# Side-chain changes in a minibinder against a DUF4298 protein

The starting design was a 94-residue minibinder that laid its first helix across a largely helical surface of its target, a DUF4298 domain-containing protein from Pasteurellaceae. The target sequence used here may be just one domain of that protein. Every structure and binding outcome below was computed, not measured in an experiment.

Target sequence: MQQKIQQAQDNYGRLLELQKKLAESLKDWQEAAKLAKELETFYQQPEWIELHDNSEKYTFDTKGNYSVLSEDAIWNALWEQKELAGEVADIAINILRNK

Starting binder: GYEQENEVLDTLKPVVATYRQVNRANFLTKKEIKKLLRHQRKDPKGQKAIKKLKAIVATYQARLAVLRAIMQALINRYLEARAERLAEEAARNN

Computed backbone of the complex, before any changes:
Amino acid sequence: MQQKIQQAQDNYGRLLELQKKLAESLKDWQEAAKLAKELETFYQQPEWIELHDNSEKYTFDTKGNYSVLSEDAIWNALWEQKELAGEVADIAINILRNK
Amino acid sequence: GYEQENEVLDTLKPVVATYRQVNRANFLTKKEIKKLLRHQRKDPKGQKAIKKLKAIVATYQARLAVLRAIMQALINRYLEARAERLAEEAARNN
């Protein structure tokens, strides 16, 4: 019984800590959605194909990331953003459902 | 109880799954269009393929719009059912 009480106390503390982090991340979700929309606009512009085909002519700081002029960098990020959103939706629906 | 909330959530879950499936198809089709624009945009066969795929994308986008509206309506119903349950519980506890 003492170990069950201690475990419940530890679980409660962990839950509170995680809930705080999740609440704080909502701003990050909104910012990521905005960035994804801006990147999609950039990627879908007609000129992007010429930028890609002539990418060696441009110099910019990728800051350790793949180049936005590469074939798949933006596409992969947009795909991942939608996949993460779908996973979050599924998890949230499961949490909201009660017995 | 939770019966109305759960019924709405049980309906919402497969709609979200369908949205995800159609969205994935849309993304993959748009990637193929971009690939054709890079490699075959001046080829008559490439131009015909692009036109066909753009029509398919338009169909997916129409389906996604309908699914988004359905999901929003279900979310609104969930919130209404939850509010009604909480009001009922508050009335019983007074």

Near the binder's N-terminus, Tyr2, Asn6, Leu9, Asp10, Leu12 and Lys13 met the target's C-terminal stretch, from Ile93 to Asn98. Tyr78 reached the same area from the binder's second helix. Midway along the first helix, binder Arg20 and Arg24 paired with target Glu83, while binder Phe27 and Leu28 rested against target Trp75 and Trp79. Farther on, binder Lys30, Lys31, Lys34 and Arg38 faced a mixed acidic and aromatic region that included target Glu40, Tyr43, Trp48, His52, Glu71 and Asp72.

Each mutant was made from the running best and compared with it, beginning with this design.

1. K13R+F27M changed binder Lys13, which hydrogen-bonded to target Asn94, and Phe27, which lay against target Trp75, Leu78, Trp79 and Lys82. Per the model, the pair probably enhanced recognition of the target by a large margin, and this mutant became the running best. Arg13 kept the bond to Asn94 and added contact with target Ile93, which binder Leu9 no longer touched. Met27 nestled against Trp75, Leu78 and Trp79 and made a backbone hydrogen bond to Trp75. Target Lys82 now met binder Tyr19 and Asn23, and binder Arg38 settled against target Glu71. Flexible methionine may have fitted among the tryptophans better than a rigid ring, but the gain could not be assigned to either mutation alone.

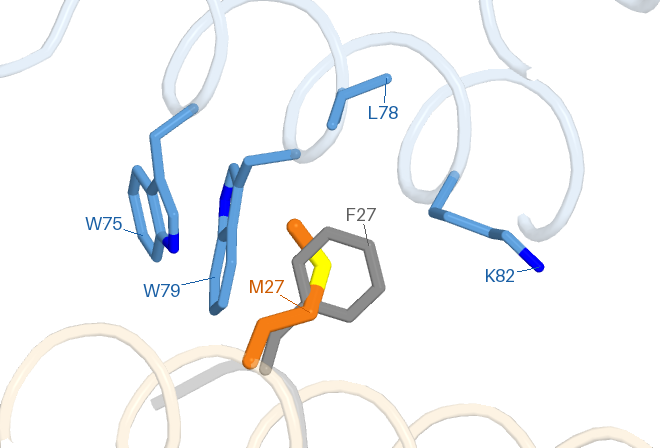
F27M beside target Trp75, Leu78, Trp79 and Lys82, with the old side chain in gray, the new one in orange and the target's residues in blue. In every panel, a dashed line is a polar contact in that particular model; the text counts only contacts that most of the models share.

2. R24H replaced a binder arginine that leaned on target Trp79 and formed a salt bridge with Glu83. With this mutation, predicted affinity fell, and the running best kept Arg24. Histidine still touched both target residues, but held Glu83 through a hydrogen bond in place of the salt bridge. Arginine can lie along an aromatic ring while offering a positive charge to a nearby carboxylate, and the shorter, mostly neutral histidine probably did only part of that job.

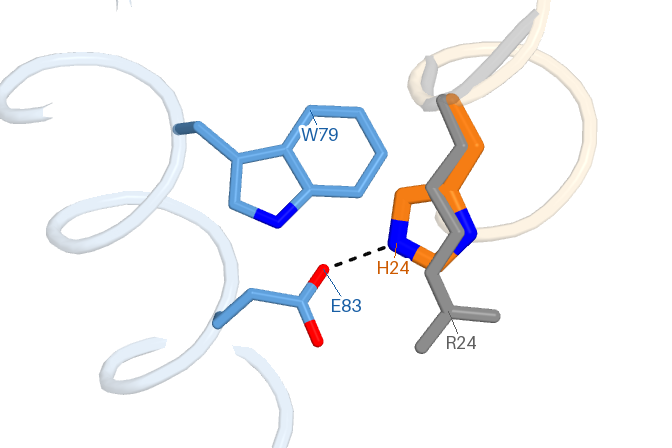
R24H with target Trp79 and Glu83.

3. R13N+R24Q put neutral amides in place of binder Arg13, which contacted target Ile93 and Asn94, and Arg24, which contacted target Trp79 and Glu83. Against the target, this variant was predicted to perform far worse than the running best, and it was set aside. Asn13 only grazed target Asp90 and Ile93, while Gln24 stayed on Trp79 but traded the salt bridge for a hydrogen bond. Binder Tyr19 also lost its bond to target Lys82. Reduced reach at position 13 and lost charge at position 24 may both have contributed.

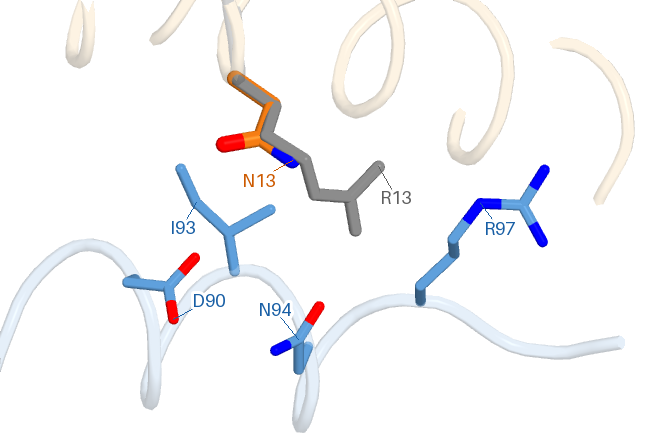
R13N with target Asp90, Ile93, Asn94 and Arg97.

4. N6Y altered binder Asn6, which touched target Arg97 and Asn98 and hydrogen-bonded to the latter's backbone. The model suggested that recognition probably stayed intact, and the running best was unchanged. Tyr6 lay against Arg97 without the backbone bond, and binder Tyr2 lost its contact with Asn98. Interactions so close to the end of the target chain, which may be mobile, apparently counted for little.

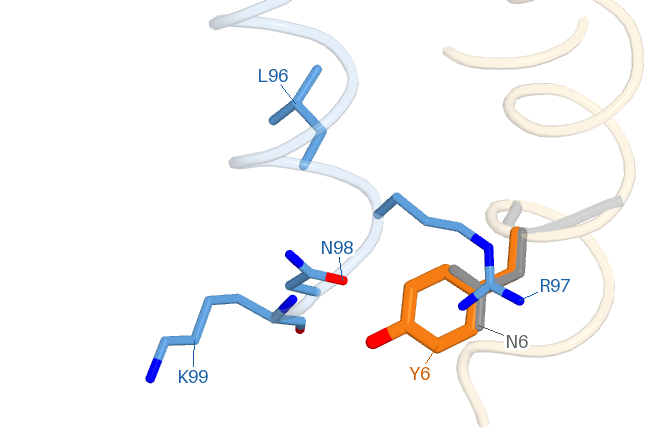
N6Y with target Leu96, Arg97, Asn98 and Lys99.

5. R20H replaced binder Arg20, which formed salt bridges with target Glu83 and Asp90 and lay over Gly86. The binder's computed affinity dropped, so the mutation was not kept. His20 touched and hydrogen-bonded to Glu83 but no longer reached Gly86 or Asp90. Binder Arg13 took up the pairing with Asp90, while binder Tyr19 and Asn23 both lost hold of target Lys82. Lost charge, the ring's shorter reach or the disturbance around Lys82 could each have mattered, and this mutant alone did not separate them.

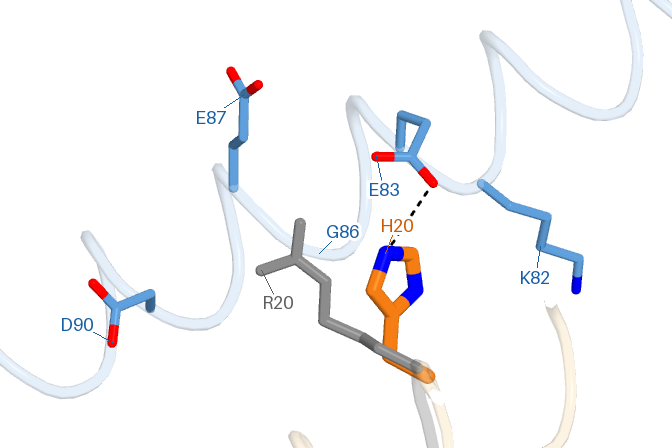
R20H with target Lys82, Glu83, Gly86, Glu87 and Asp90.

6. M27Y exchanged the binder methionine that sat among target Trp75, Leu78 and Trp79 for tyrosine. This variant fared far worse than the running best in the prediction, and Met27 stayed. The model could not place the mutant on the target reliably, so there were no new contacts to interpret. One plausible reading is that a rigid ring tipped with a polar hydroxyl was hard to accommodate in this hydrophobic patch.

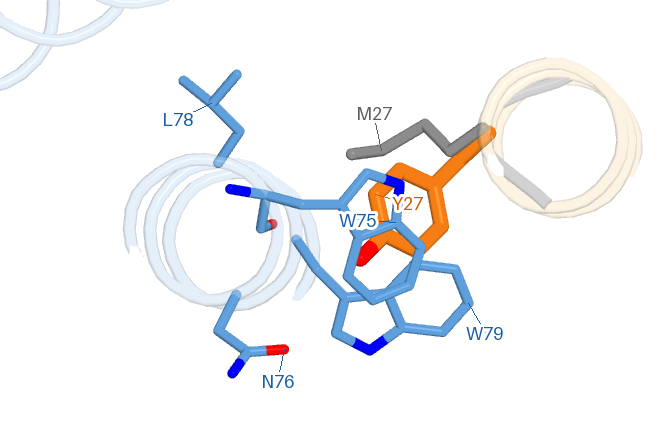
M27Y laid onto the earlier design's pose, with target Trp75, Asn76, Leu78 and Trp79.

7. L12F enlarged binder Leu12, whose partner was target Ile93. According to the model, recognition was probably unaffected, and the running best kept its leucine. Phe12 rested on the same isoleucine and found no other partner. Either hydrophobic side chain seemed sufficient to cover this spot.

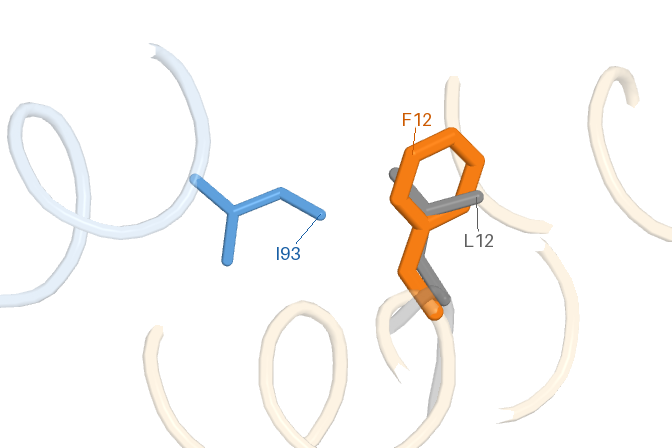
L12F with target Ile93.

8. D10Y+R38Y changed both ends of the interface. Binder Asp10 had a salt bridge with target Arg97, while binder Arg38 touched target Ile49, hydrogen-bonded to His52 and paired with Glu71. With both tyrosines in place, predicted affinity fell sharply, and neither was carried forward. Tyr10 made no lasting contact with the target, and Tyr38 lay against target His52 and Asp53, away from Glu71. Binder Arg41 gained a salt bridge with Asp53, but binder Arg13 slipped off target Ile93. Losing the pairing with Arg97 could have been costly, as could a poor fit for the ring at position 38, but neither mutation was tried alone.

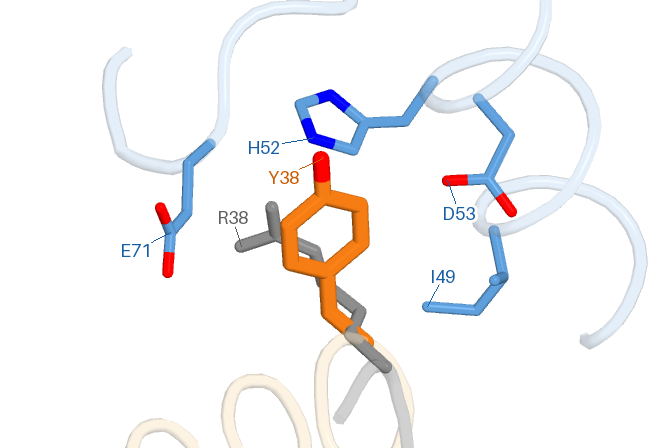
R38Y with target Ile49, His52, Asp53 and Glu71.

9. R38I changed only binder Arg38, the partner of target Ile49, His52 and Glu71. Against the target, this variant was predicted to outperform the running best, and it took over that role. Ile38 fitted against target Trp48, His52 and Glu71, and binder Arg41 gained contact with Ile49 and a salt bridge with target Asp53. The old salt bridge to Glu71 disappeared, as did the one between binder Lys31 and target Asp72. A compact hydrophobic side chain probably suited the aromatic surface here. Arg41 may have helped too, although its salt bridge had also appeared in D10Y+R38Y without rescuing that mutant.

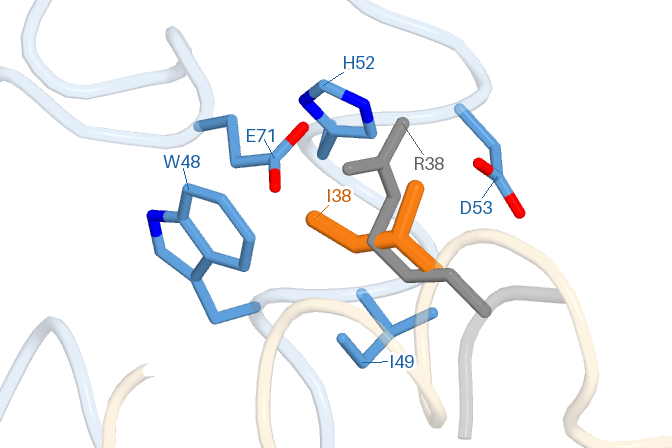
R38I with target Trp48, Ile49, His52, Asp53 and Glu71.

10. N23Y put a ring at binder Asn23, which rested against target Lys82. Per the model, the mutation probably left recognition intact, and it was not adopted. Tyr23 also touched Lys82, while binder Tyr19 lost its hydrogen bond to that lysine and binder Arg20 lost its salt bridge with target Asp90. Either those polar contacts were worth little or the larger side chain made up for them.

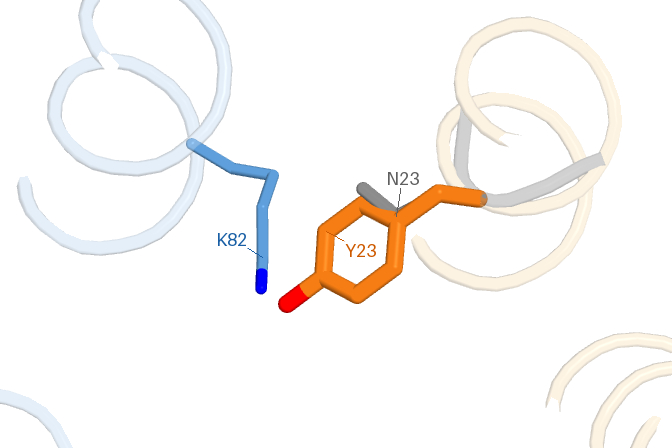
N23Y with target Lys82.

11. K30A trimmed binder Lys30, which formed a salt bridge with target Glu40. Modelled affinity held steady, and the running best stayed as it was. Ala30 had no persistent contact with the target, and nothing replaced the ion pair. Salt bridges exposed to water often contribute little because both charges are already well solvated when apart, which may have been the case here.

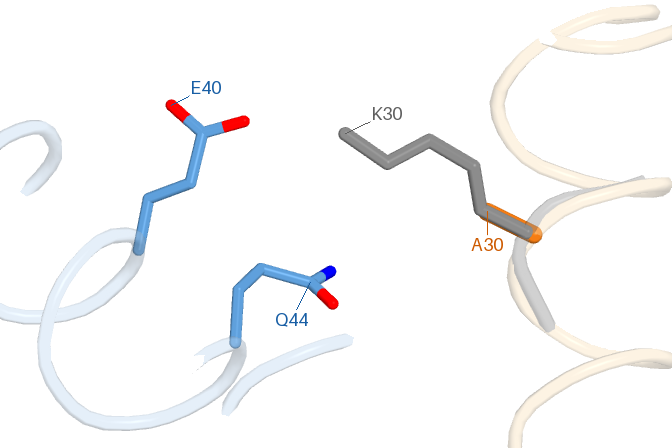
K30A with target Glu40 and Gln44.

12. R20M replaced binder Arg20, which paired with target Glu83 and Asp90, covered Gly86 and hydrogen-bonded to that glycine's backbone. In the prediction, this variant performed on par with the running best, which retained arginine. Met20 gave up the polar interactions and stretched across target Lys82, Glu83 and Gly86. Set beside R20H, this suggested that length and flexibility mattered more than charge, although the two mutants were made on different backgrounds. Glycine leaves an open patch on a helix, which either arginine or methionine could cover.

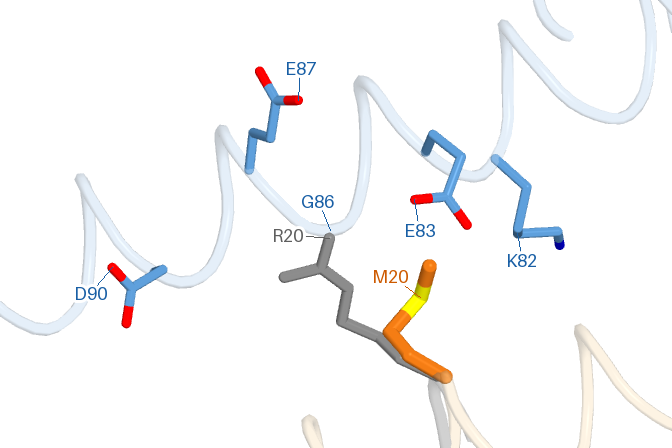
R20M with target Lys82, Glu83, Gly86, Glu87 and Asp90.

13. N23E+R24N changed binder Asn23, next to target Lys82, and Arg24, which lay on target Trp79 and paired with Glu83. The model indicated that these mutations probably impaired recognition, and they were dropped. Glu23 touched Lys82 without forming a salt bridge, and Asn24 stayed on Trp79 with only a hydrogen bond to Glu83. Lys82 gained contact with binder Met27 and lost its bond to binder Tyr19. Glu23 could have played a part, but the likely common thread with R24H and R13N+R24Q was the missing salt bridge from position 24.

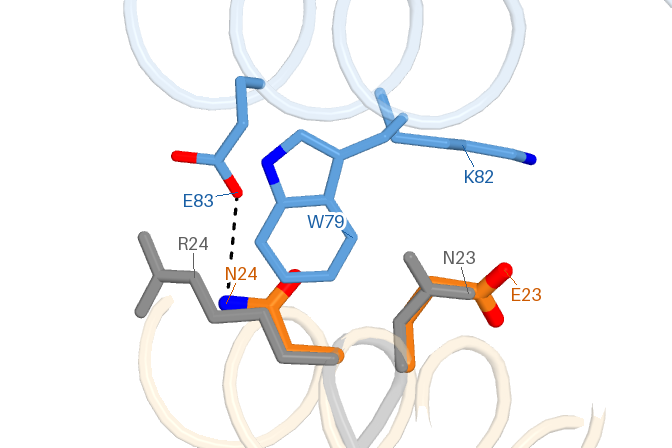
N23E+R24N with target Trp79, Lys82 and Glu83.

14. N23Q+L79A lengthened binder Asn23, beside target Lys82, and shortened binder Leu79, a second-helix residue with no regular target contact. Expected affinity stayed level, and neither mutation was kept. Gln23 still touched Lys82, and Ala79 remained out of contact. Once again, Lys82 met binder Met27 and lost its bond to binder Tyr19. Those same shifts were therefore unlikely to explain the decline in the previous mutant.

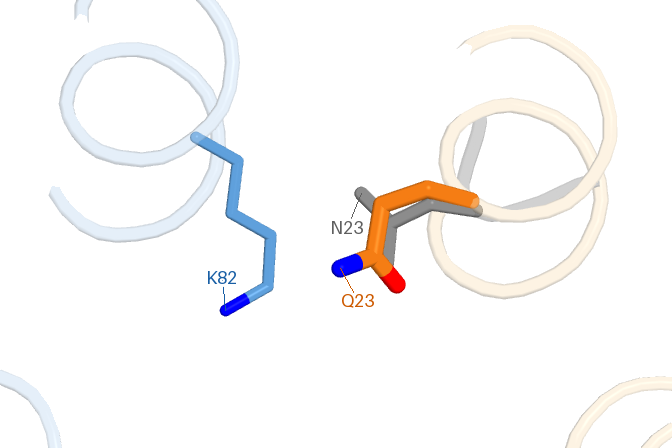
N23Q with target Lys82.

15. R13E reversed the charge of binder Arg13, which lay on target Ile93 and hydrogen-bonded to Asn94. This variant was computed to perform about as well as the running best, and Arg13 remained. Glu13 kept the Ile93 contact and exchanged the hydrogen bond for a salt bridge with target Arg97, which binder Asn6 stopped touching. Either charge could apparently find a polar partner here. Reaching Ile93 may have mattered more, since the shorter asparagine had only brushed it in R13N+R24Q.

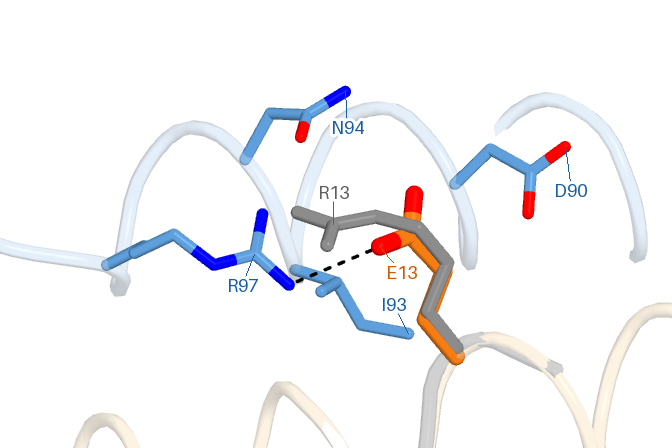
R13E with target Asp90, Ile93, Asn94 and Arg97.

16. Y2F removed the hydroxyl from binder Tyr2, a loop residue that only skimmed target Asn98 and Lys99. By the model's estimate, recognition was probably preserved, and the running best did not change. Phe2 settled against Asn98. As with N6Y, the details of contact with the target's tail seemed to have little influence.

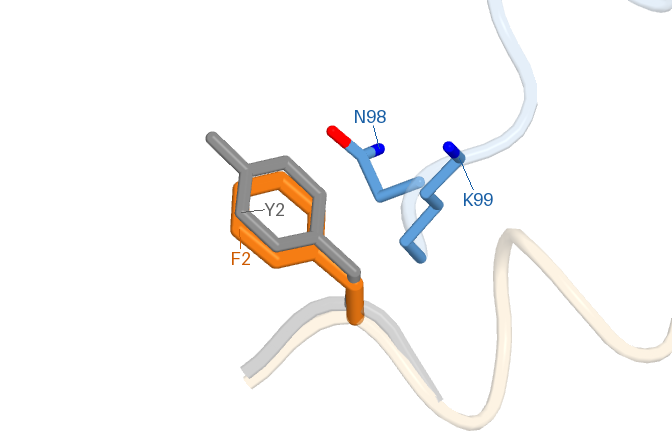
Y2F with target Asn98 and Lys99.

17. L28V shortened binder Leu28, which touched target Trp75 and Trp79. The binder's predicted affinity was about the same, and leucine was retained. Val28 kept the contact with Trp79 but no longer reached Trp75. That loss may have been tolerated because binder Met27 and Lys31 also covered Trp75.

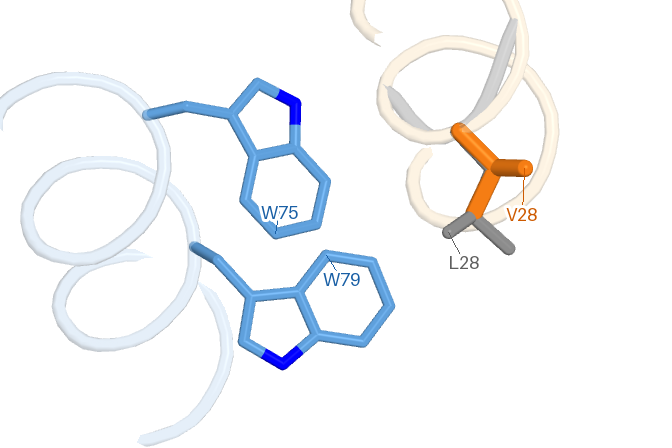
L28V with target Trp75 and Trp79.

The best design overall was mutant 9, which carried K13R+F27M+R38I. It ranked far above the starting design in predicted binding, and its interface was modelled with confidence.

Final binder: GYEQENEVLDTLRPVVATYRQVNRANMLTKKEIKKLLIHQRKDPKGQKAIKKLKAIVATYQARLAVLRAIMQALINRYLEARAERLAEEAARNN

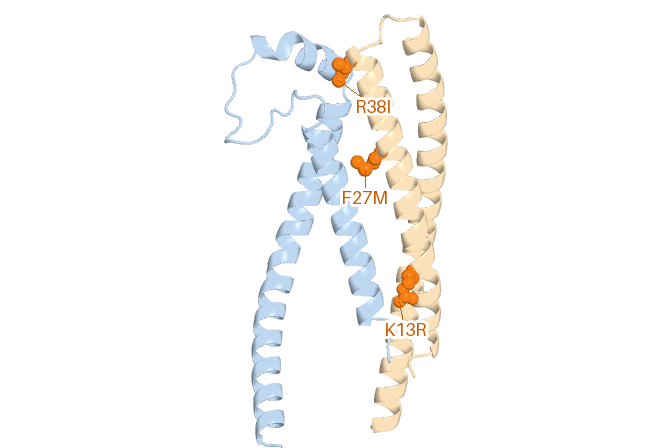
The whole final complex, with the target in pale blue, the binder in pale orange and the side chains that differ from the start as orange spheres.

For this target, the predictions favored a binder helix that covered the hydrophobic patch of target Trp75, Leu78 and Trp79. Methionine at binder position 27 was strongly preferred to tyrosine, though its advantage over phenylalanine was seen only together with K13R. Next to it, they favored arginine at position 24, lying on target Trp79 and pairing with Glu83. Binder position 20 did best with a long, flexible side chain over target Gly86, and position 38 with a compact, hydrophobic isoleucine against target Trp48 and His52. Position 13 accepted either arginine or glutamate, both of which reached target Ile93 and a polar partner.

Binder positions 2, 6, 12, 23, 28, 30 and 79 tolerated substitutions without a predicted gain. The predictions argued against tyrosine at 27, histidine at 20 and shorter, neutral side chains at 24. With less certainty, because the evidence came from paired mutations, they also favored keeping binder Asp10 opposite target Arg97 and avoiding asparagine at 13 and tyrosine at 38.